# Antibody Fv variants against an NTF2 family protein

The target is a nuclear transport factor 2 family protein from Alphaproteobacteria.

Target sequence: MTPTQKAALDQFYAGATAQDASMIRPLLTDDFTFKAPMMNFDEPDAYVAHLVGFCGYVKDSRHIAQGNHVVHVFTLVATMPDGEKELEMCDIFTFVGDKIARQELYTDSKQFPDEQAA

Starting Fv, numbered sequentially along each chain: VH: QVQLVQSGAEVKKPGSSVKVSCKASGGTFSSYQIHWVRQAPGQGLEWIGRIIPVLGLINYNQKFKGRATITADKSTSTAYMELSSLRSEDTAVYYCARVDYWFGGVEYYWGQGTLVTVSS VL: QIQLTQSPSSLSASVGDRVTITCSASSSVHVLYWYQQKPGKAPKAWIYYTKKLQSGVPSRFSGSGSGTDYTLTISSLQPEDFATYYCQQFYYLPYTFGGGTKVEIK

The two are predicted to dock like this:
Amino acid sequence: MTPTQKAALDQFYAGATAQDASMIRPLLTDDFTFKAPMMNFDEPDAYVAHLVGFCGYVKDSRHIAQGNHVVHVFTLVATMPDGEKELEMCDIFTFVGDKIARQELYTDSKQFPDEQAA
Amino acid sequence: QVQLVQSGAEVKKPGSSVKVSCKASGGTFSSYQIHWVRQAPGQGLEWIGRIIPVLGLINYNQKFKGRATITADKSTSTAYMELSSLRSEDTAVYYCARVDYWFGGVEYYWGQGTLVTVSS
Amino acid sequence: QIQLTQSPSSLSASVGDRVTITCSASSSVHVLYWYQQKPGKAPKAWIYYTKKLQSGVPSRFSGSGSGTDYTLTISSLQPEDFATYYCQQFYYLPYTFGGGTKVEIK
């Protein structure tokens, strides 16, 4: 992982923790995409608006990097009405220069409670 | 599905305070935001502030600086908005709105509104 | 503080008409939100993240725009669509609403 890639990812997660879109949006290309099992974003502005609404923090991070790709394996700690949940996550970040062009989140969606329960 | 029930209508004198409650029931969720919005008769919507209880984060519209206090009680799933030094122009319907973010999307819930009438 | 200017403030239209409502921001807000409100009722979230429809919102509604200029369009107005529509920015504190656009039956 290059120093530039590390600085970008550190700021990305710092912005998410601070719920500060202005820290995150400049890190993304204008054609940035986000893909995950539950939802996708083709527009970086909509993604950032969603990301900073979501509450949680990251622990147990490890990184595997090759070229313009960085894999981040981590545990997301999210507070829910019935207590804290620990959710295993894997992000693949694709860089174009010093900016993030893609983020692909891999996770088992069955780790989440059913949000649609009546 | 989350339901928000607000406290009943109130009639207040100028210079007094009002405290409106918003109780949530139903649903499962990792985190949520509670927003307070008001609407004067025949007028548009005005944002008062928000609380994110899990983070202890509270933000106010500066227009209400020093007069509005937003709190939450996690044990009763109830949020509160108190407005002090009331004036006739504070006559409005006060709404609580909840925003739930998760990986599958975002859900918005609105309380039924609480009419606060400020008159001498 | 970001000001949102809705246009028009009111309009009269017939069932079947195409209706367009605009929301102009004093500086870039990146995404926009739309609410529908009927008299005596709380607002309902209608469109979020500029163009995503809330669950249960008919496909005749659409949102578009970027930067400072956003629109809500109803492709073929129906009787249940007569309401007041508000835009909101929910990106920079303090959050702000537009003044509303009342859609009335002609």
């Amino acid at each position: 992982m290059t120093p530039t890639q590390k600085a970008a990812l550190d700021q990305f997660y710092a912005g998410a923790t601070a719920q500060d879109a202005s820290m995150i949006r400049p890190l993304l290309t204008d054609d940035f995409t986000f893909k995950a099992p539950m939802m996708n974003f083709d527009e970086p502005d909509a993604y950032v608006a969603h990301l900073v609404g979501f509450c949680g923090y990251v622990k147990d991070s490890r990184h595997i990097a090759q070229g313009n790709h960085v894999v981040h394996v981590f545990t997301l700690v999210a507070t829910m009405p019935d207590g804290e949940k620990e959710l295993e996550m894997c992000d693949i970040f694709t860089f174009v220069g010093d900016k993030i062009a893609r983020q692909e989140l891999y996770t088992d969606s069955k780790q989440f409670p059913d949000e649609q329960a009546a | 599905q989350v339901q928000l029930v607000q406290s009943g209508a109130e009639v207040k004198k100028p210079g007094s305070s009002v405290k409106v409650s918003c109780k949530a029931s139903g649903g499962t969720f990792s985190s949520y935001q509670i927003h307070w919005v008001r609407q004067a008769p025949g007028q548009g919507l005005e944002w008062i502030g928000r609380i994110i209880p899990v983070l202890g984060l509270i933000n106010y519209n500066q227009k209400f600086k020093g007069r509005a206090t937003i709190t939450a009680d996690k044990s009763t799933s109830t949020a509160y908005m108190e407005l002090s030094s009331l004036r006739s122009e504070d006559t409005a319907v006060y709404y609580c709105a909840r925003v739930d973010y998760w990986f599958g999307g975002v859900e918005y819930y609105w309380g039924q509104g609480t009419l606060v009438t400020v008159s001498s | 503080q970001i000001q949102l200017t809705q246009s028009p403030s009111s309009l009269s239209a017939s069932v079947g008409d195409r209706v367009t409502i605009t929301c102009s921001a004093s500086s870039s807000v990146h995404v926009l939100y739309w609410y529908q409100q009927k008299p005596g009722k709380a607002p309902k979230a209608w469109i979020y993240y500029t163009k995503k429809l809330q669950s249960g919102v008919p496909s005749r509604f659409s949102g578009s725009g970027s930067g400072t200029d956003y629109t809500l369009t109803i492709s073929s107005l129906q009787p249940e669509d007569f309401a007041t529509y508000y835009c909101q920015q929910f990106y920079y504190l303090p959050y702000t609403f537009g003044g509303g656009t009342k859609v009335e039956i002609k």

All structures here are predicted, and every change in binding is computed from them rather than measured.

## Heavy W102->F

Heavy W102, in CDR-H3, lies against target E115 and hydrogen bonds through its backbone to target H50. With phenylalanine, predicted affinity rises sharply, and this variant becomes the parent.

Both contacts persist, while the pose shifts and heavy L55 leaves target Q19. The smaller ring may let the loop settle better, though the contacts alone do not explain the gain.

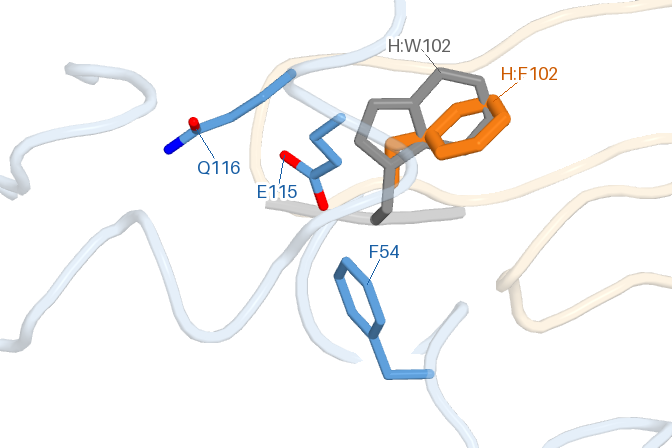
Heavy W102->F, with the old side chain gray, the new one orange, and target F54, E115 and Q116 blue. Each close-up shows one of several predicted models, with close polar atoms joined by dashes; the text follows the consensus of the predictions, so the two can differ.

## Heavy Y32->P + heavy F103->Q

Heavy Y32, in CDR-H1, touches target P81. Heavy F103, in CDR-H3, sits among target M38, F54, L76, L87, F112 and E115, with a backbone hydrogen bond to E115. Computed binding goes down steeply.

In a shifted pose, proline makes no lasting contact and glutamine reaches only target M38, M39 and F112. A polar amide probably suits this hydrophobic pocket poorly, but either mutation could be responsible.

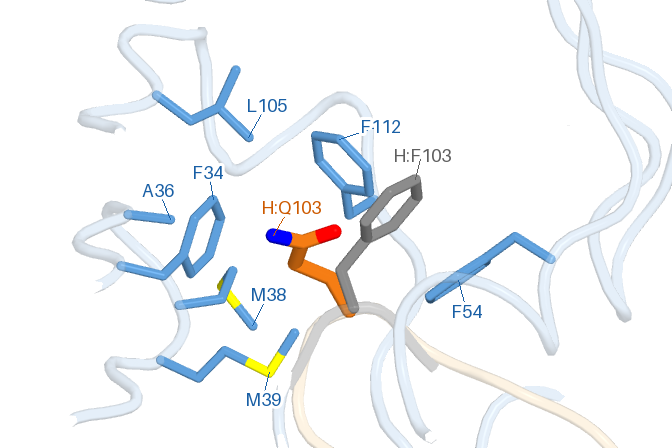
Heavy F103->Q with target M38, M39, F54 and F112.

## Heavy F103->Y

This mutation adds a hydroxyl to the ring in that same pocket. Predicted binding is weaker.

The Fv moves, and tyrosine retains only target M38 and F112, losing the backbone bond to target E115. The hydroxyl is likely hard to accommodate among nonpolar side chains.

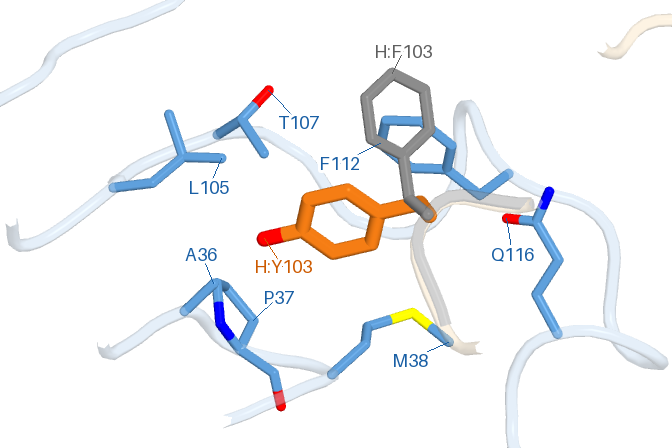
Heavy F103->Y with target M38, L105 and F112.

## Heavy F102->D

Aspartate replaces the ring resting on target E115. The variant is expected to be a much weaker binder.

The backbone bond to target H50 survives a change of pose, but packing on target E115 disappears and heavy F103 loses target L76. Placing a negative charge near a glutamate plausibly adds repulsion to the lost packing.

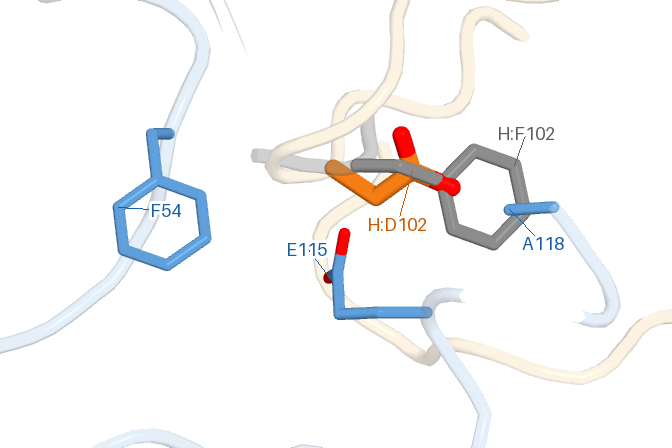
Heavy F102->D with target F54, E115 and A118.

## Heavy Y32->D

Heavy Y32, which leans on target P81, now changes alone. Predicted affinity falls sharply.

No reliable bound arrangement emerges, so new contacts cannot be read. Aromatic rings pack well against proline, and a short, charged side chain is probably a poor substitute.

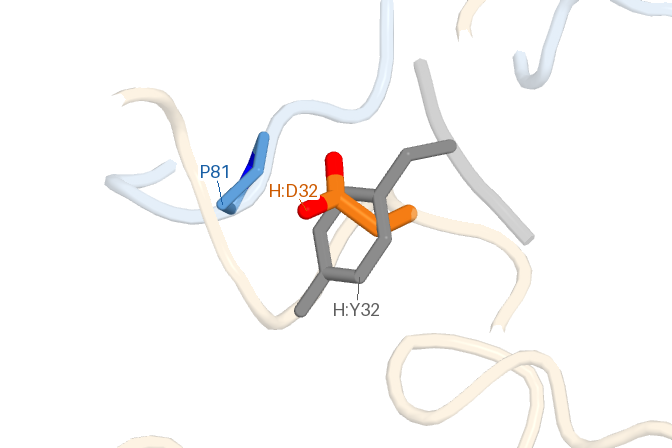
Heavy Y32->D overlaid on the parent's pose, with target P81.

## Heavy L55->F + heavy F103->Y + light K52->L

In the parent, heavy L55 in CDR-H2 touches target C55, heavy F103 fills the hydrophobic pocket, and light K52 in CDR-L2 lies along target M39 and F41. Computed binding goes far down.

The Fv's placement is uncertain. Heavy F103->Y is already unfavorable alone and may contribute; the effects of the other mutations cannot be separated.

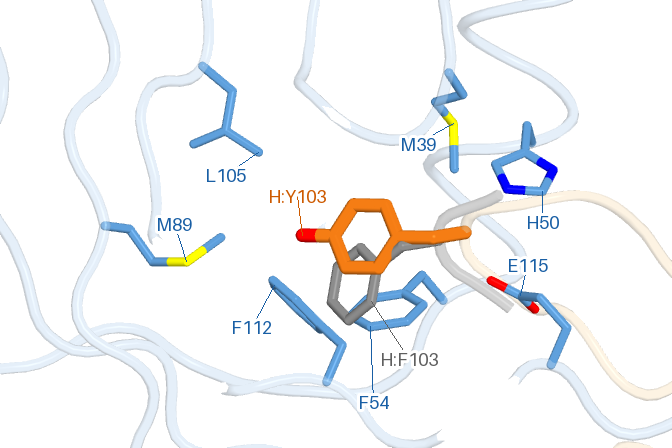
Heavy F103->Y with target H50, F54, M89 and F112.

## Heavy F29->H + light V31->F

Heavy F29, in CDR-H1, contacts target M80, K85 and D114, while light V31, in CDR-L1, meets target D45. Predicted binding is much weaker.

The modelled complex is too uncertain to interpret. A more polar ring on the heavy chain or extra bulk on the light chain could each disturb the fit.

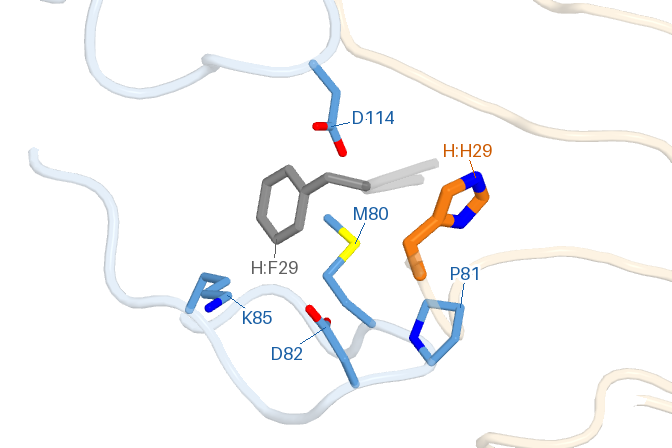
Heavy F29->H overlaid on the parent's pose, with target M80, K85 and D114.

## Heavy T28->R + heavy F102->V

Heavy T28, in CDR-H1, has no stable target partner, and heavy F102 rests on target E115. Predicted affinity falls.

Arginine only grazes target D114. Valine keeps the contacts with target H50 and E115, but heavy F103 loses target L76. A small branched side chain may support the loop less well than a ring, although this pair does not isolate that effect.

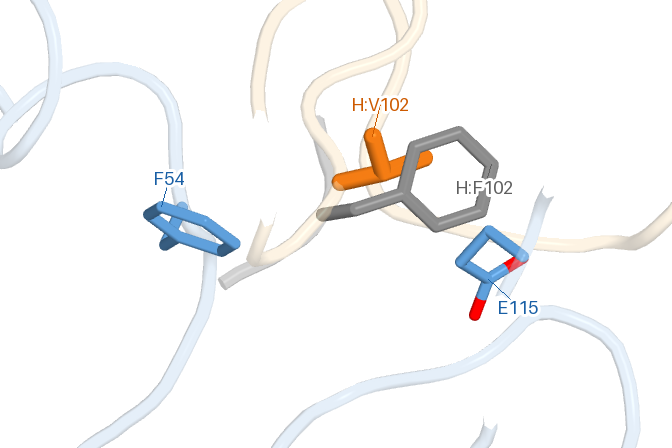
Heavy F102->V with target F54 and E115.

## Heavy F102->G

Glycine removes the side chain against target E115 altogether. Computed binding goes down.

The backbone still bonds to target H50, but the E115 packing is gone. In the altered pose, heavy T28 and S31 gain hydrogen bonds to the backbones of target P81 and M80. Among the residues tried here, phenylalanine seems to offer the best balance of packing and size.

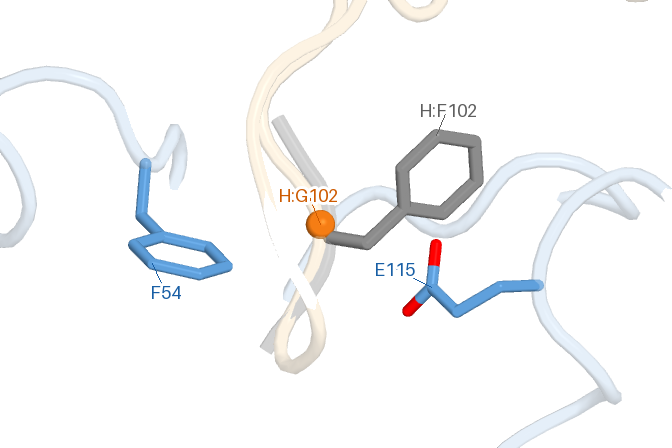
Heavy F102->G with target F54 and E115.

## Light Y49->L

Light Y49, in CDR-L2, covers target F41 and the helical residues A46, A49 and H50, and hydrogen bonds to H50. The leucine variant is expected to be a far weaker binder.

It cannot be placed on the target with confidence. Leucine lacks both the flat ring and the hydroxyl, and either loss could matter.

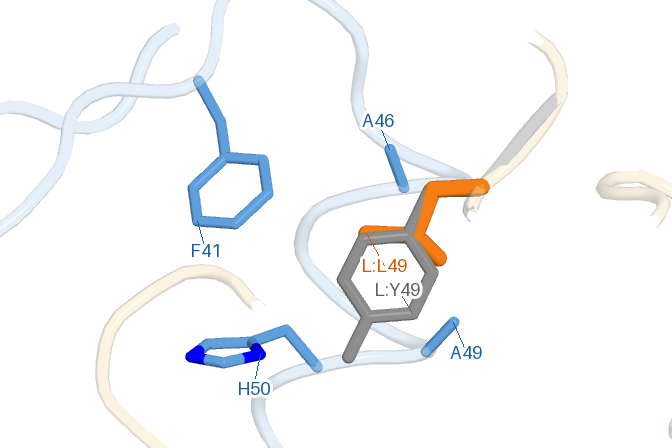
Light Y49->L overlaid on the parent's pose, with target F41, A46, A49 and H50.

## Heavy S31->M + heavy F103->Y + heavy G104->R

Heavy S31, in CDR-H1, hydrogen bonds to the backbone of target C55. Heavy F103 occupies the pocket, and both it and heavy G104 bond to target E115 through their backbones. Predicted affinity is about unchanged, so the parent stays.

Methionine contacts target F54 and C55. Tyrosine sits among target F54, M80, L87, F112 and D114, its backbone bonding to H50 and D114. Arginine touches target M38, bonds to the backbone of D114 and forms a salt bridge with E115. These additions may offset the cost tyrosine carries alone.

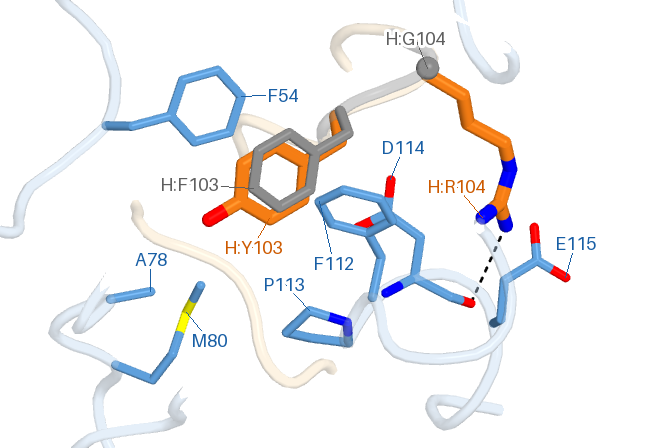
Heavy F103->Y + heavy G104->R with target F54, M80, F112, D114 and E115.

## Heavy F29->I + heavy Y101->S

Heavy F29 lies against target M80, K85 and D114, and heavy Y101, in CDR-H3, against target G53 and F54. Computed binding goes down markedly.

The prediction yields no dependable pose. Losing aromatic surface from both loops is a likely cause, though each mutation's share is unknown.

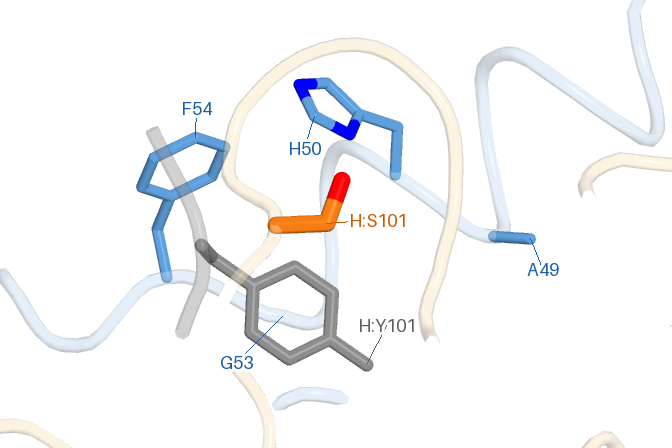
Heavy Y101->S overlaid on the parent's pose, with target H50, G53 and F54.

## Heavy S31->N + heavy I52->V + heavy Y101->F

Heavy S31 bonds to the backbone of target C55, heavy I52 in CDR-H2 just brushes target Q19 and C55, and heavy Y101 covers target G53 and F54. Predicted affinity rises, and all three mutations carry forward.

Asparagine keeps the bond and adds packing on target F54 and C55. Valine settles against target Q19, and phenylalanine preserves tyrosine's contacts. As the pose shifts, heavy Q33 bonds to target Q19 and heavy R50 to the backbones of target A18 and Q19, while heavy F103 gives up target L76. The added hydrogen bonds may explain the gain, but no single mutation can be credited.

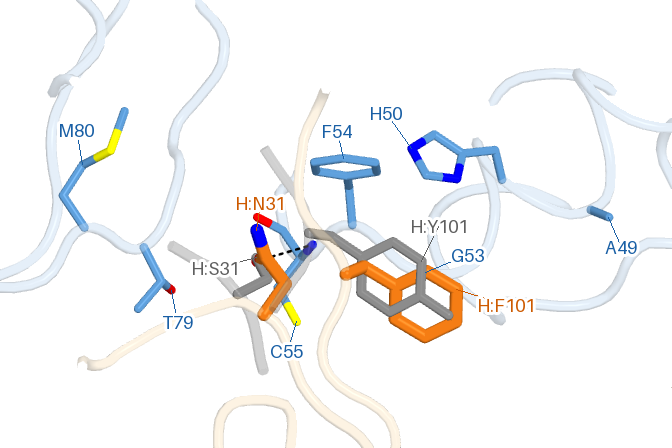
Heavy S31->N + heavy Y101->F with target G53, F54, C55 and M80.

## Heavy V52->T + light Y92->L

Heavy V52 touches target Q19, and light Y92, in CDR-L3, touches target S22. Predicted binding is stronger, making this the new parent.

Threonine, similar in shape to valine, keeps the packing and adds a hydrogen bond to target Q19. Leucine only skims target S22, but light Y91 gains a backbone-to-backbone bond with it. Heavy F103 gains a backbone bond to target H50, and heavy N31 loses target F54. The extra polar contacts probably help, though either mutation could drive the improvement.

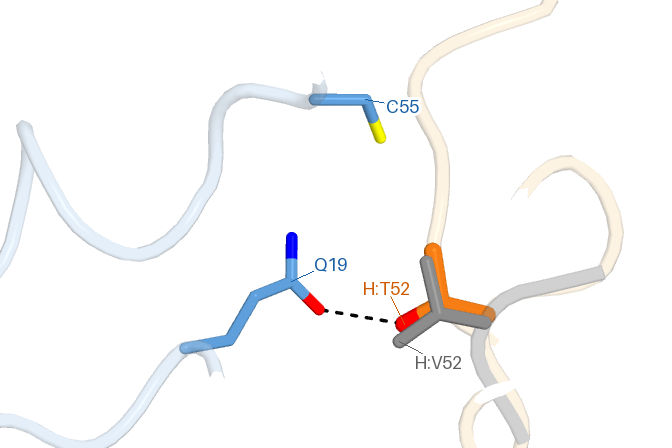
Heavy V52->T with target Q19 and C55.

## Heavy G27->P + light Y49->F

Heavy G27, in CDR-H1, makes no persistent target contact. Light Y49 lies on target A46, A49 and H50 and bonds to H50. Predicted affinity falls steeply.

The binding mode is unresolved. Phenylalanine cannot make tyrosine's side-chain hydrogen bond, and proline may distort the heavy loop, so the cause is ambiguous.

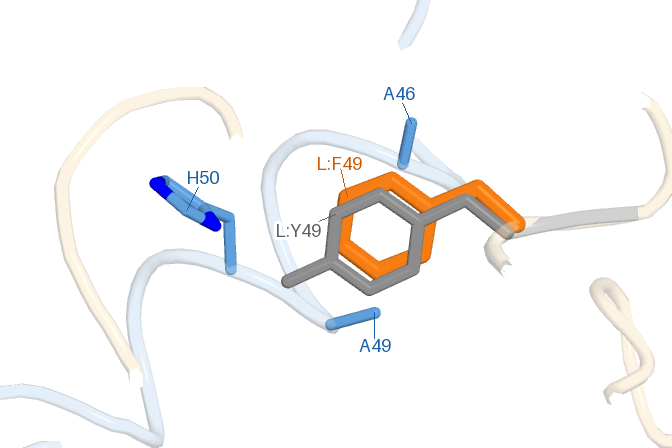
Light Y49->F overlaid on the parent's pose, with target A46, A49 and H50.

## Heavy G27->Y

The same glycine, without a steady target partner, now changes alone. Computed binding goes down sharply.

There is no trustworthy pose, and the parent's contacts do not explain the loss. CDR-H1 may need glycine's small size or backbone freedom, which also cautions against blaming the preceding result on light Y49->F alone.

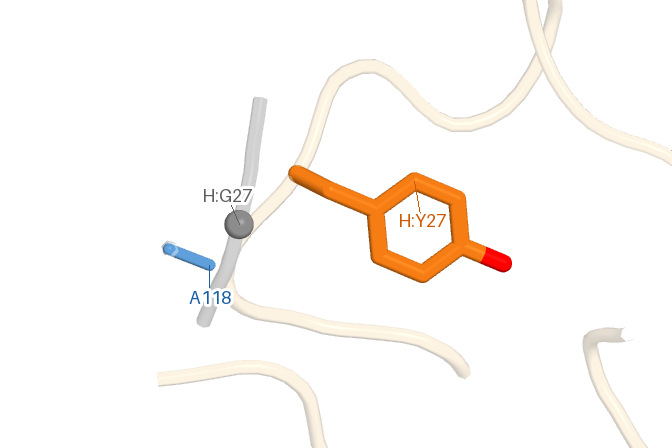
Heavy G27->Y overlaid on the parent's pose, with target A118.

## Light Y49->A

Alanine removes the ring and hydroxyl that meet target A46, A49 and H50. Predicted binding is far weaker.

Again the Fv has no well-defined placement. Together with the leucine result, this suggests that an aliphatic side chain cannot stand in for tyrosine against this helix.

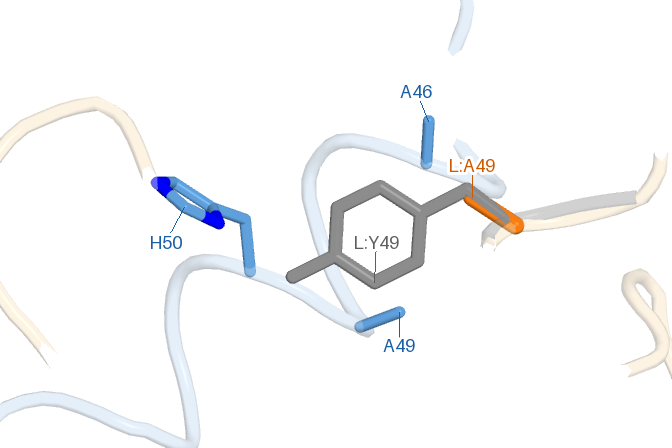
Light Y49->A overlaid on the parent's pose, with target A46, A49 and H50.

## The final design and what the target favors

The best design carries heavy S31->N + heavy I52->T + heavy Y101->F + heavy W102->F + light Y92->L. It is expected to be a much stronger binder than the start, and its interface is predicted with confidence.

Final Fv: VH: QVQLVQSGAEVKKPGSSVKVSCKASGGTFSNYQIHWVRQAPGQGLEWIGRITPVLGLINYNQKFKGRATITADKSTSTAYMELSSLRSEDTAVYYCARVDFFFGGVEYYWGQGTLVTVSS VL: QIQLTQSPSSLSASVGDRVTITCSASSSVHVLYWYQQKPGKAPKAWIYYTKKLQSGVPSRFSGSGSGTDYTLTISSLQPEDFATYYCQQFYLLPYTFGGGTKVEIK

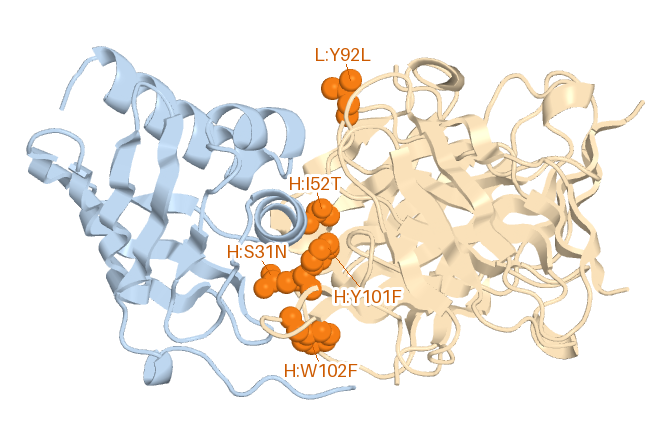
The final complex, with the target pale blue, the binder pale orange, and side chains that differ from the start as orange spheres.

The predictions favor an aromatic CDR-H3: heavy F101 on target G53 and F54, heavy F102 on target E115, and heavy F103 among target M38, F54 and F112. The loop's backbone bonds to target H50 and E115. Phenylalanine at heavy 102 is the only improvement isolated by a single mutation.

Around this core, they favor polar partners for target Q19 (heavy Q33, R50 and T52), heavy N31 against target C55, and tyrosine at light 49 against the helix bearing target H50. Light H30, V31 and Y91 extend the interface over target A21, S22, R25 and D45.

They disfavor aspartate at heavy 32 or 102, tryptophan or glycine at heavy 102, and replacing heavy G27 or light Y49. A more polar side chain at heavy 103 is best avoided, since tyrosine breaks even only alongside other mutations. Keeping heavy F29 also looks prudent, although that evidence comes only from combined mutations.